The starting design is a 65-residue minibinder that lays its third strand along a strand of its target, the ribosome maturation factor RimP from Mycoplasmatota.

RimP sequence: MDYKQILSQNFKDVIVSAKFIKNDFGETLEVVTTYNDLKDVETISKQISAFLETQTWFTDAHNLEVLSKGVETTLDINNLNEVIGKYIQIKTKKSLYSQNIFQIQLLEDHREKLLGKWNQKGQIRKIWFEKNNILSAELYIKF

Starting binder: GEDEWEISVGSKDGKVIMTKEEVEEYFKKYPNPLDLIREFIKKNPKKAKFPPGLPPEFRLRRKKR

Co-folded model of the target and the binder:
């Protein structure tokens, strides 16, 4: 059964995906929407919940989760100026210090390289990454 | 009766449970959910229940009727 198609008849292009999953909540219809703010997700969630009461395939044994669209965290390696001072995750083509994935605080952004502050198992290091050795960069949440 | 909803921000790998008021307050200052989670955790470190993951999202669970 194509749950995205069923929901999209009422909710149009707001529905990105809809599928049953099993998680810590139980058998759950997971609906991803195009919305990015809480008020829109809350509004559509209530509308979806009401619609599901008319549907024979959705029963009291099922749970509902409604999600915002994910935020794009992928960074353009050639334009990192706006994220200087923020934490980013870098994946490299060739290994550096026996690893290919680094969580760093971006210190400097240059045309062909960047400087990051890296905590190597308690040792704080400032290391350079050549941009031609970078597969990808994305924003990273540090606590 | 009326449905109740649990709100979380984050991903399956890590999230925080926030009240509706907390999300609205932080969203005004930090409309990007990545920044929102970062700033909320800084001020409320005990509310992080697991390591946060990526990408961030609002997740609403309809509580048991």
């Amino acid at each position: 059964m194509d749950y995205k198609q069923i929901l999209s008849q009422n909710f149009k292009d707001v529905i990105v995906s809809a599928k049953f999953i099993k998680n810590d909540f139980g058998e759950t219809l997971e609906v991803v929407t195009t919305y990015n703010d809480l008020k829109d997700v809350e509004t559509i969630s209530k509308q979806i919940s009401a619609f599901l009461e008319t549907q024979t395939w959705f029963t009291d044994a099922h749970n509902l989760e409604v999600l915002s669209k994910g935020v794009e965290t992928t960074l353009d390696i050639n334009n990192l100026n706006e994220v200087i001072g923020k934490y980013i995750q870098i994946k490299t083509k060739k290994s550096l210090y026996s690893q290919n994935i680094f969580q760093i605080q971006l210190l400097e952004d240059h045309r062909e390289k960047l400087l990051g502050k890296w905590n190597q198992k308690g040792q704080i290091r400032k290391i350079w990454f050549e941009k031609n050795n970078i597969l990808s960069a994305e924003l990273y949440i540090k606590f | 009766g009326e449905d109740e909803w649990e709100i979380s921000v984050g991903s399956k790998d890590g999230k925080v449970i926030m009240t509706k008021e907390e999300v609205e307050e932080y969203f005004k200052k930090y409309p990007n959910p990545l920044d929102l989670i970062r700033e909320f955790i800084k001020k409320n470190p005990k509310k992080a229940k697991f390591p946060p993951g990526l990408p961030p999202e609002f997740r609403l669970r309809r509580k048991k009727r």

Binder residues F58, L60 and R62 pair backbone to backbone with target S68, V66 and L64. The binder's first strand and first helix meet a target helix, while its second helix lies against the target's C-terminal tail. All structures and outcomes here are computed, so a change in binding is a prediction, not a measurement. Each candidate changes binder residues in the working design, the best one so far, which at first is the starting design.

What do F27D, E57F and F58Y do together? F27 grazes target D37, E57 rests on target L67, and F58 sits against target N36, D37, L38 and S68.

Predicted binding is essentially unchanged, so the working design stays. D27 has no lasting contact, while F57 and Y58 keep their predecessors' partners. Tyrosine probably fits because it preserves the aromatic ring.

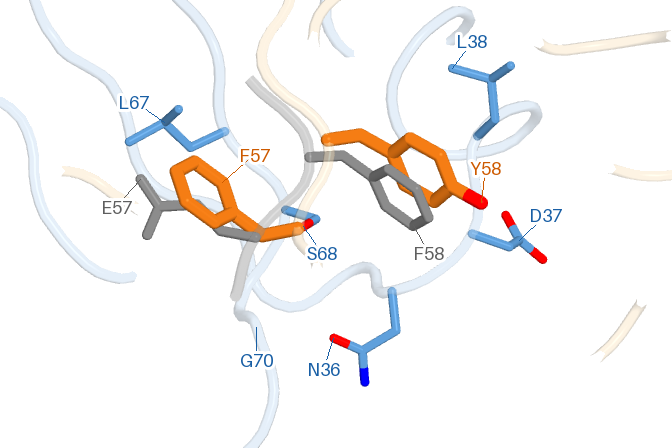
F58Y and E57F beside target N36, D37, L38, L67 and S68, with old side chains gray, new ones orange and target residues blue. Only one of the repeated predictions is pictured each time, with dashes for its possible hydrogen bonds; some don't hold up in repeat predictions, and the text doesn't count them.

What about F27Y alone, which adds a hydroxyl to the ring that grazes target D37?

The candidate comes out about level in the prediction and is set aside. Y27 hydrogen-bonds to target D37 and leans on target L38, but binder I7 loses that leucine and binder K20 and D35 lose salt bridges. The gains and losses may cancel.

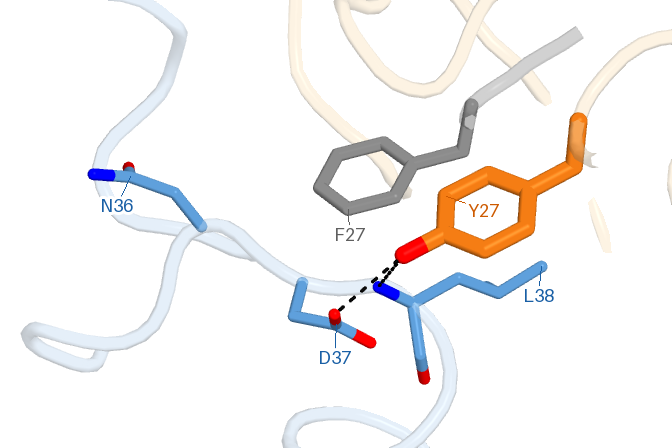
F27Y beside target N36, D37 and L38.

How do V23L, R38Y and R65L fare? V23 touches target L38, R38 skims target Y140 and K142, and R65 forms a salt bridge with target E53.

Predicted binding is reduced, and the changes are dropped. No reliable pose emerges, so the new contacts are unknown. Leucine at 65 cannot form a salt bridge, which may contribute.

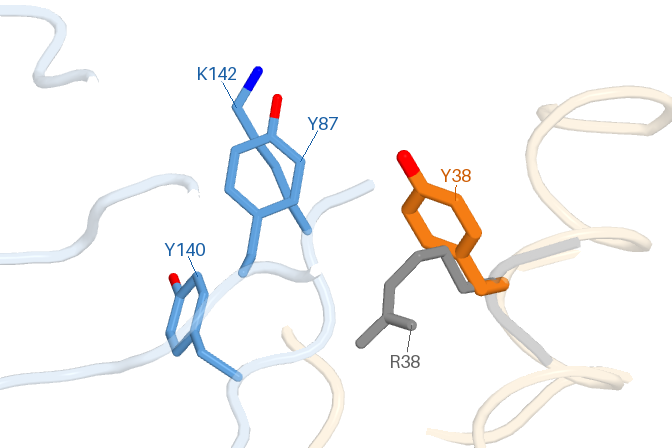
R38Y with target Y87, Y140 and K142.

What follows from N32H, I41A and L60G? N32 just reaches target V71, I41 rests on target F143, and the L60 side chain lies against target V41 and E42.

This candidate comes out behind in the prediction and is discarded. Its placement is uncertain. Two hydrophobic side chains are cut back, and glycine tends to destabilize strands; either effect could matter.

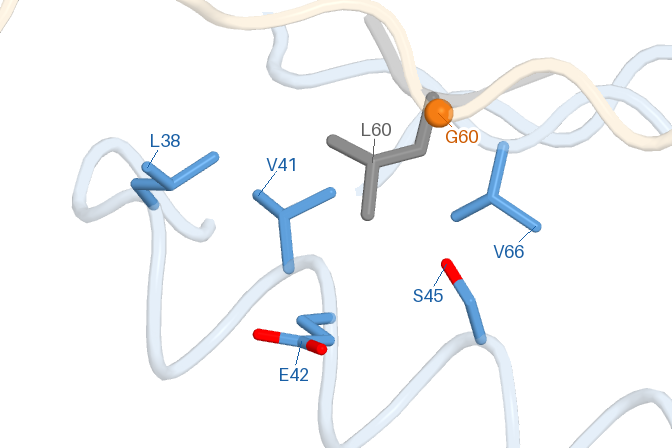
L60G with target L38, V41, E42, S45 and V66.

Where do I37L, R59K and L60K lead? I37 touches target F143, R59 forms salt bridges with target E30 and E65, and L60 meets target V41 and E42.

They reduce predicted binding and are not kept. There is no dependable pose to inspect. Although target E42 is acidic, a lysine at binder position 60 may be poorly suited to the nonpolar surface of target V41.

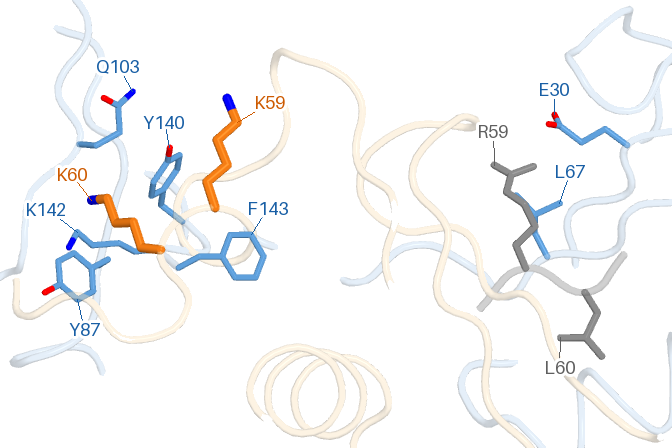
L60K and R59K laid onto the earlier design's pose, with target E30, L67, Y87, Y140 and F143.

What happens with I41Y, E57A and R61K? I41 contacts target F143, E57 contacts target L67, and R61 lies on target F25 while forming salt bridges with target D24 and E65.

The prediction is about the same, and the working design stands. Y41 still meets target F143, A57 makes only glancing contacts, and K61 touches target E65 without either salt bridge. Those bridges appear dispensable here, though a new contact between binder L34 and target V71 may compensate.

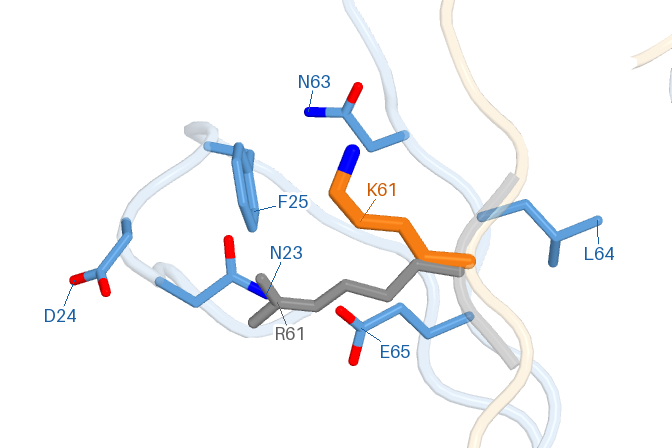
R61K near target D24, F25 and E65.

How does the binder respond to E2D, Y30F and E57Q? Neither E2 nor Y30 has a stable target contact, and E57 rests on target L67.

Predicted binding is improved, and all three changes enter the working design. D2 and F30 still lack stable contacts, but Q57 hydrogen-bonds to the backbone of target S68 and K69 and nestles against target G70. Binder K64 also gains a hydrogen bond to the backbone of target D60. An amide can donate hydrogen bonds where a carboxylate cannot, a plausible contribution, although the three changes are not separated.

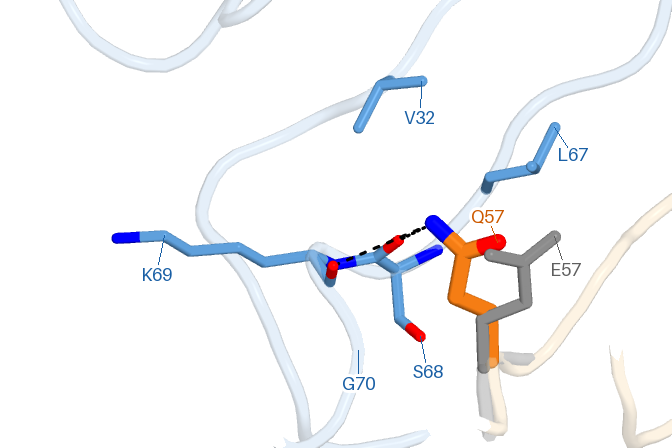
E57Q beside target L67, S68, K69 and G70.

What is the effect of L36Q, F40K and L54E? L36 and F40, in the second helix, make no lasting target contact, while L54, in a loop, lies against target T73, E138 and I141.

The candidate falls behind in the prediction and is dropped. The binder shifts, losing contacts with target I141 and F143. Q36 and K40 find no partner, and E54 only brushes target N36, G70 and V71. Replacing three hydrophobic residues may alter how the binder presents its helix.

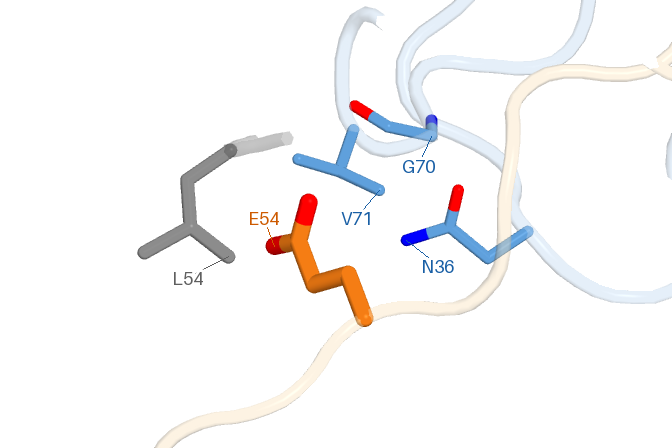
L54E with target N36, G70 and V71, the old binder laid onto the new pose.

What comes of P56A, F58N and L60F? P56 touches target V71, F58 touches target N36, L38 and S68, and L60 touches target V41 and E42. All three also make backbone hydrogen bonds to the target.

Predicted binding is greatly reduced, so none is retained. The binder cannot be placed with confidence. Losing a rigid proline and reshaping two packing side chains may disrupt the strand pairing.

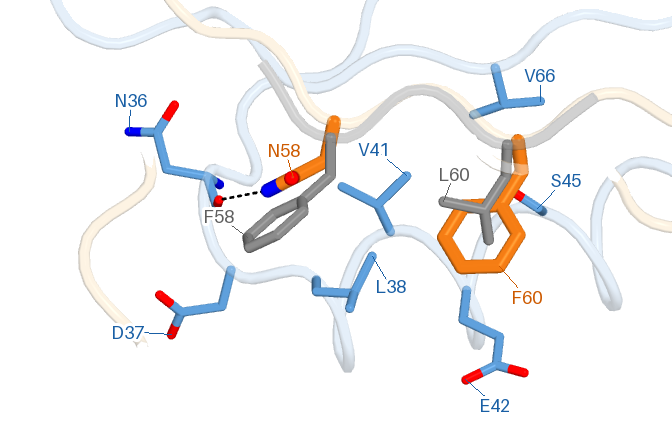
F58N and L60F with target N36, L38, V41, E42 and V66.

And if L60F comes with K20H and I37E? K20 forms a salt bridge with target E42, I37 now contacts target I141, and L60 lies on target V41 and E42.

This combination comes out behind in the prediction and is left out. F60 keeps the leucine's contacts and adds target L38, H20 hydrogen-bonds to target E42, and E37 sits against target I141. The lost salt bridge, a charge beside isoleucine or the bulkier ring could each carry a cost.

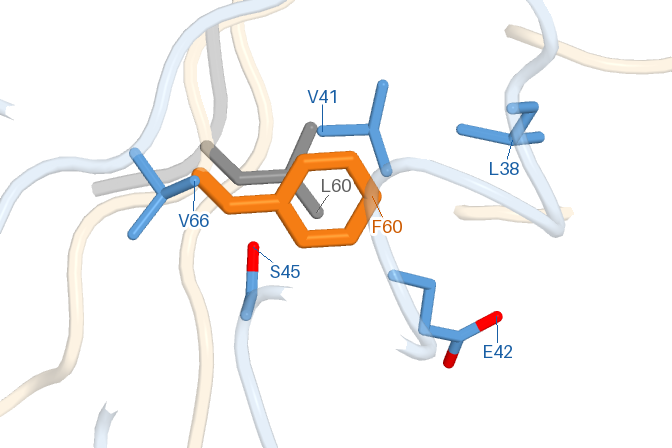
L60F among target L38, V41, E42, S45 and V66.

How do the larger side chains of I41W, P52M and R61W do? I41 and P52 both touch target F143, and R61 engages target D24, F25 and E65.

Predicted binding is reduced, and the working design stays. No trustworthy pose is available, so crowding by the tryptophans or a looser loop without proline is only a guess.

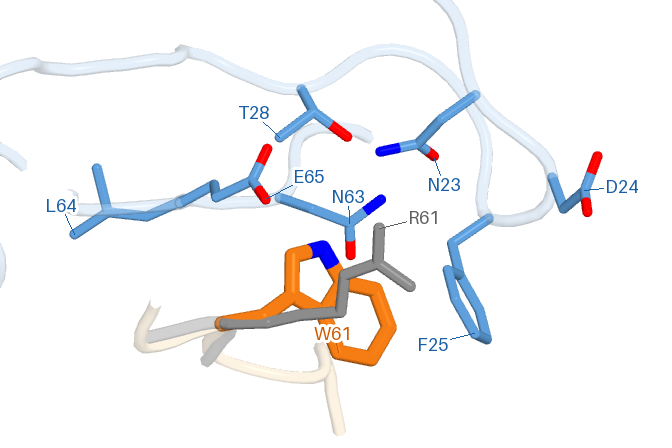
R61W with target D24, F25, N63 and E65.

What does L36Q do by itself, at a helix position with no persistent target contact?

It comes out behind in the prediction and is not adopted. Q36 makes no contact either, yet binder P33 loses target V71 and binder P52 loses target F143. The effect seems indirect, perhaps passing through the surrounding binder residues.

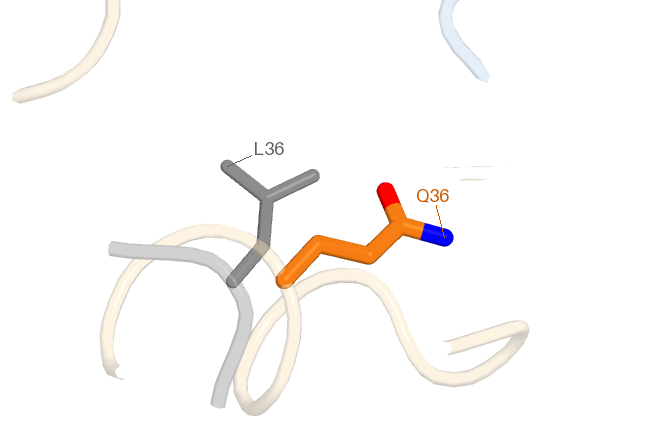
L36Q, with no target residue close enough to be drawn.

What results from I37K, I41V and F58Q? I37 and I41 rest on target I141 and F143 respectively, and F58 sits against target N36, L38 and S68.

Predicted binding is roughly unchanged, and the changes are not carried forward. The binder repositions, with K37 and V41 letting go of the tail. Q58 keeps the pairing with target S68 and hydrogen-bonds to the backbone of target N36 and L38. These polar bonds may make up for lost packing.

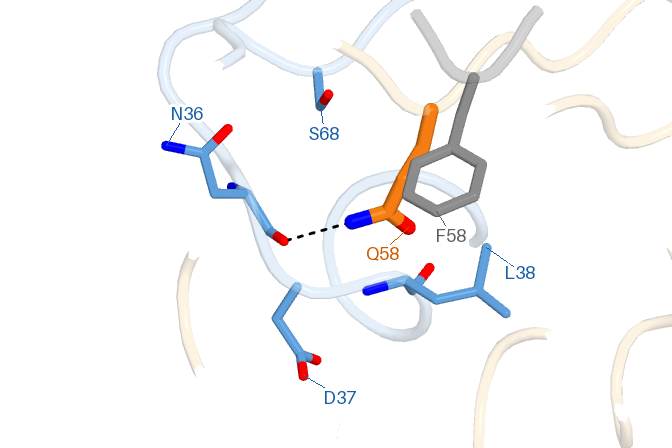
F58Q beside target N36, D37, L38 and S68.

Where do P33I, I37V and L54E leave the binder? P33 contacts target V71, I37 contacts target I141, and L54 lies against target T73, E138 and I141.

The candidate comes out far ahead in the prediction and becomes the working design. I33 and E54 hardly reach the target, but V37 now meets target F143, as do binder L34 and R38. A closer fit of the second helix around that aromatic ring may explain the gain, although other contacts are lost and no single change can be credited.

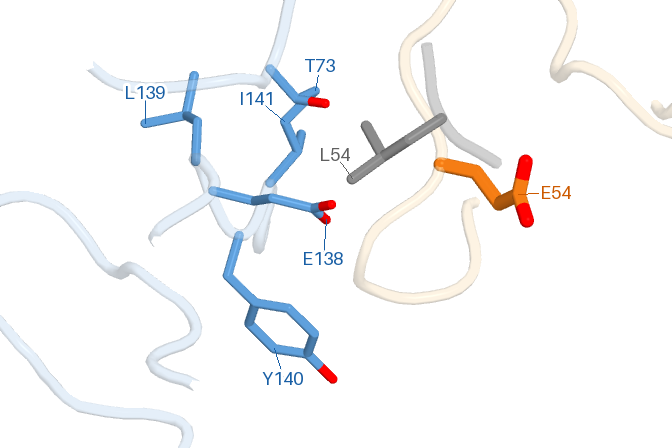
L54E near target T73, E138 and I141.

What does L36Q do in this working design, where L36 still has no stable target contact?

Predicted binding is improved, and the change is kept. Q36 remains without a target partner, but binder K28 gains a salt bridge with target E42, binder P52 meets target K142, and binder K64 hydrogen-bonds to target N63. The same change reduces predicted binding in the previous working design, so its effect apparently depends on binder positions 33, 37 or 54. The contacts do not show how.

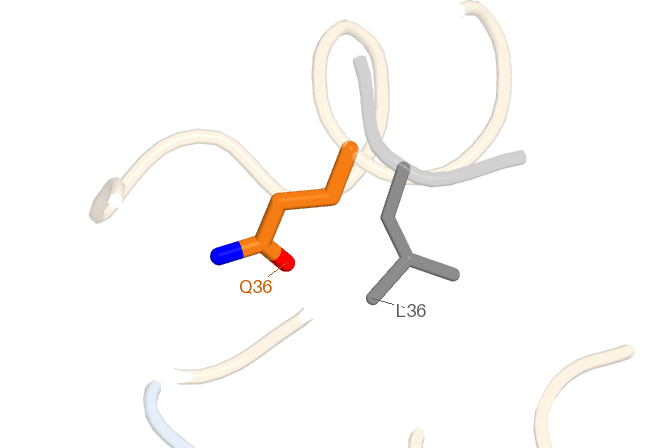
L36Q, with no target residue near enough to appear.

How does F40K fare alone? F40, one helical turn further on, also lacks a lasting target contact.

It lands far behind in the prediction and is rejected. K40 finds no partner, the binder shifts, and contacts of binder W5, K28 and L34 with target K46, E42 and F143 disappear. The phenylalanine probably supports the binder's own fold in a way that a charged side chain cannot.

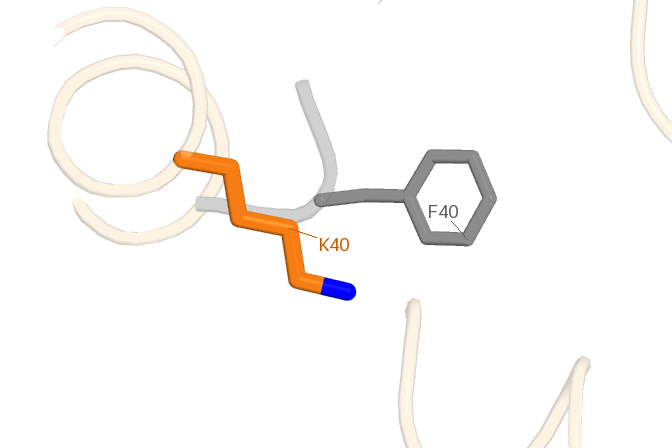
F40K, the old binder laid onto the new pose, with no target residue close enough to be drawn.

What do K28N, L60S and R61F bring? K28 pairs with the charge of target E42, L60 rests on target V41 and E42, and R61 forms salt bridges with target D24 and E65.

Predicted binding is sharply reduced, and the working design stands. N28 loses its contact. S60 keeps the backbone pairing but trades packing for a hydrogen bond to target S45, and F61 lies on target F25, N63 and E65. These contacts probably cannot repay the loss of both the leucine's packing and the charge pairs.

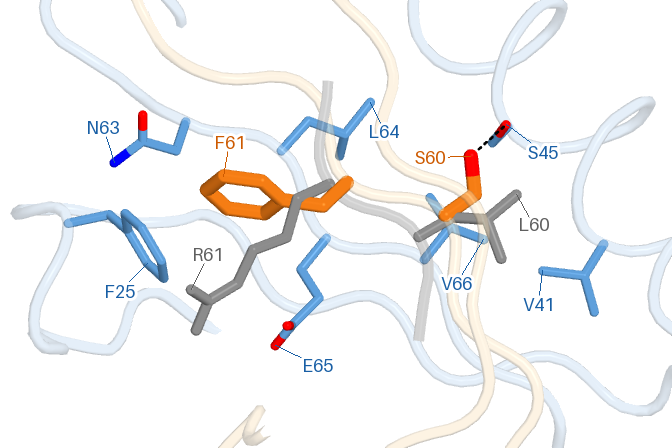
L60S and R61F with target F25, V41, S45, N63 and E65.

What happens under G53V, L60W and R62F? G53, L60 and R62 pair with the backbone of target I141, V66 and L64 respectively. L60 also touches target V41 and E42, and R62 hydrogen-bonds to target S49.

The candidate comes out far behind in the prediction and is discarded. Its pose is unresolved. Valine may not tolerate the loop shape that glycine allows, and tryptophan may be too large to fit beside the target helix.

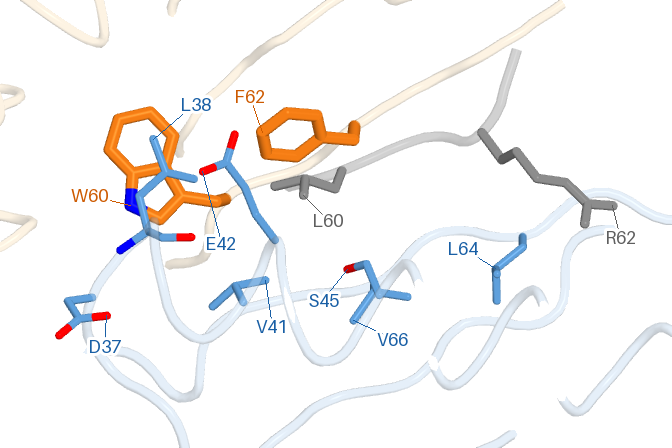
L60W and R62F laid onto the earlier design's pose, with target V41, E42, S45, L64 and V66.

The best design overall carries E2D, Y30F, P33I, L36Q, I37V, L54E and E57Q. It comes out far ahead of the start in the prediction, with a confidently modelled interface.

Its sequence: GDDEWEISVGSKDGKVIMTKEEVEEYFKKFPNILDQVREFIKKNPKKAKFPPGEPPQFRLRRKKR

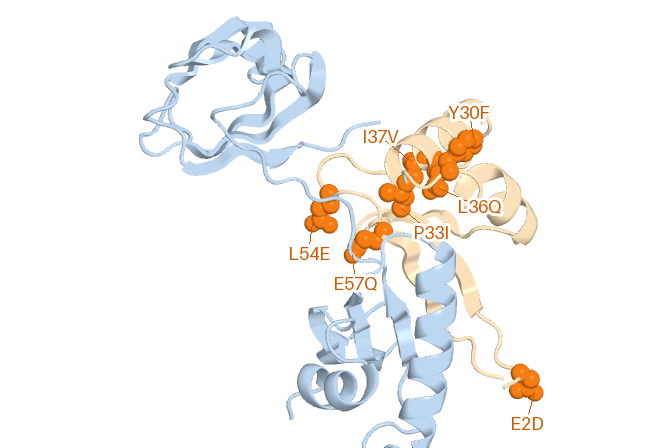
The whole final complex, with the target pale blue, the binder pale orange and side chains that differ from the start as orange spheres.

Against RimP, the predictions favor a binder strand whose positions 58, 60 and 62 pair with target S68, V66 and L64. Binder position 60 appears to want a medium-sized hydrophobic side chain against target V41 and E42. Every candidate replacing its leucine, whether with something smaller, charged or aromatic, falls behind, though always alongside other changes. Binder position 58 is more tolerant, with tyrosine and glutamine each appearing in a candidate that stays level. Glutamine at binder position 57 offers hydrogen bonding to the target's loop backbone, and arginine at 61 complements target D24 and E65, although lysine is tolerated there in one combination.

The predictions also favor a largely nonpolar cradle for target F143, built from binder L34, V37, R38, I41, F50 and P56, with binder G53 pairing to the backbone of target I141. On the target helix, binder W5 supplies broad packing and binder K28 a positive charge opposite target E42. The predictions argue against replacing binder L60, putting lysine in place of binder F40, or assuming that a residue without target contacts is free to change. As binder position 36 shows, such a change needs judging again whenever the design around it changes.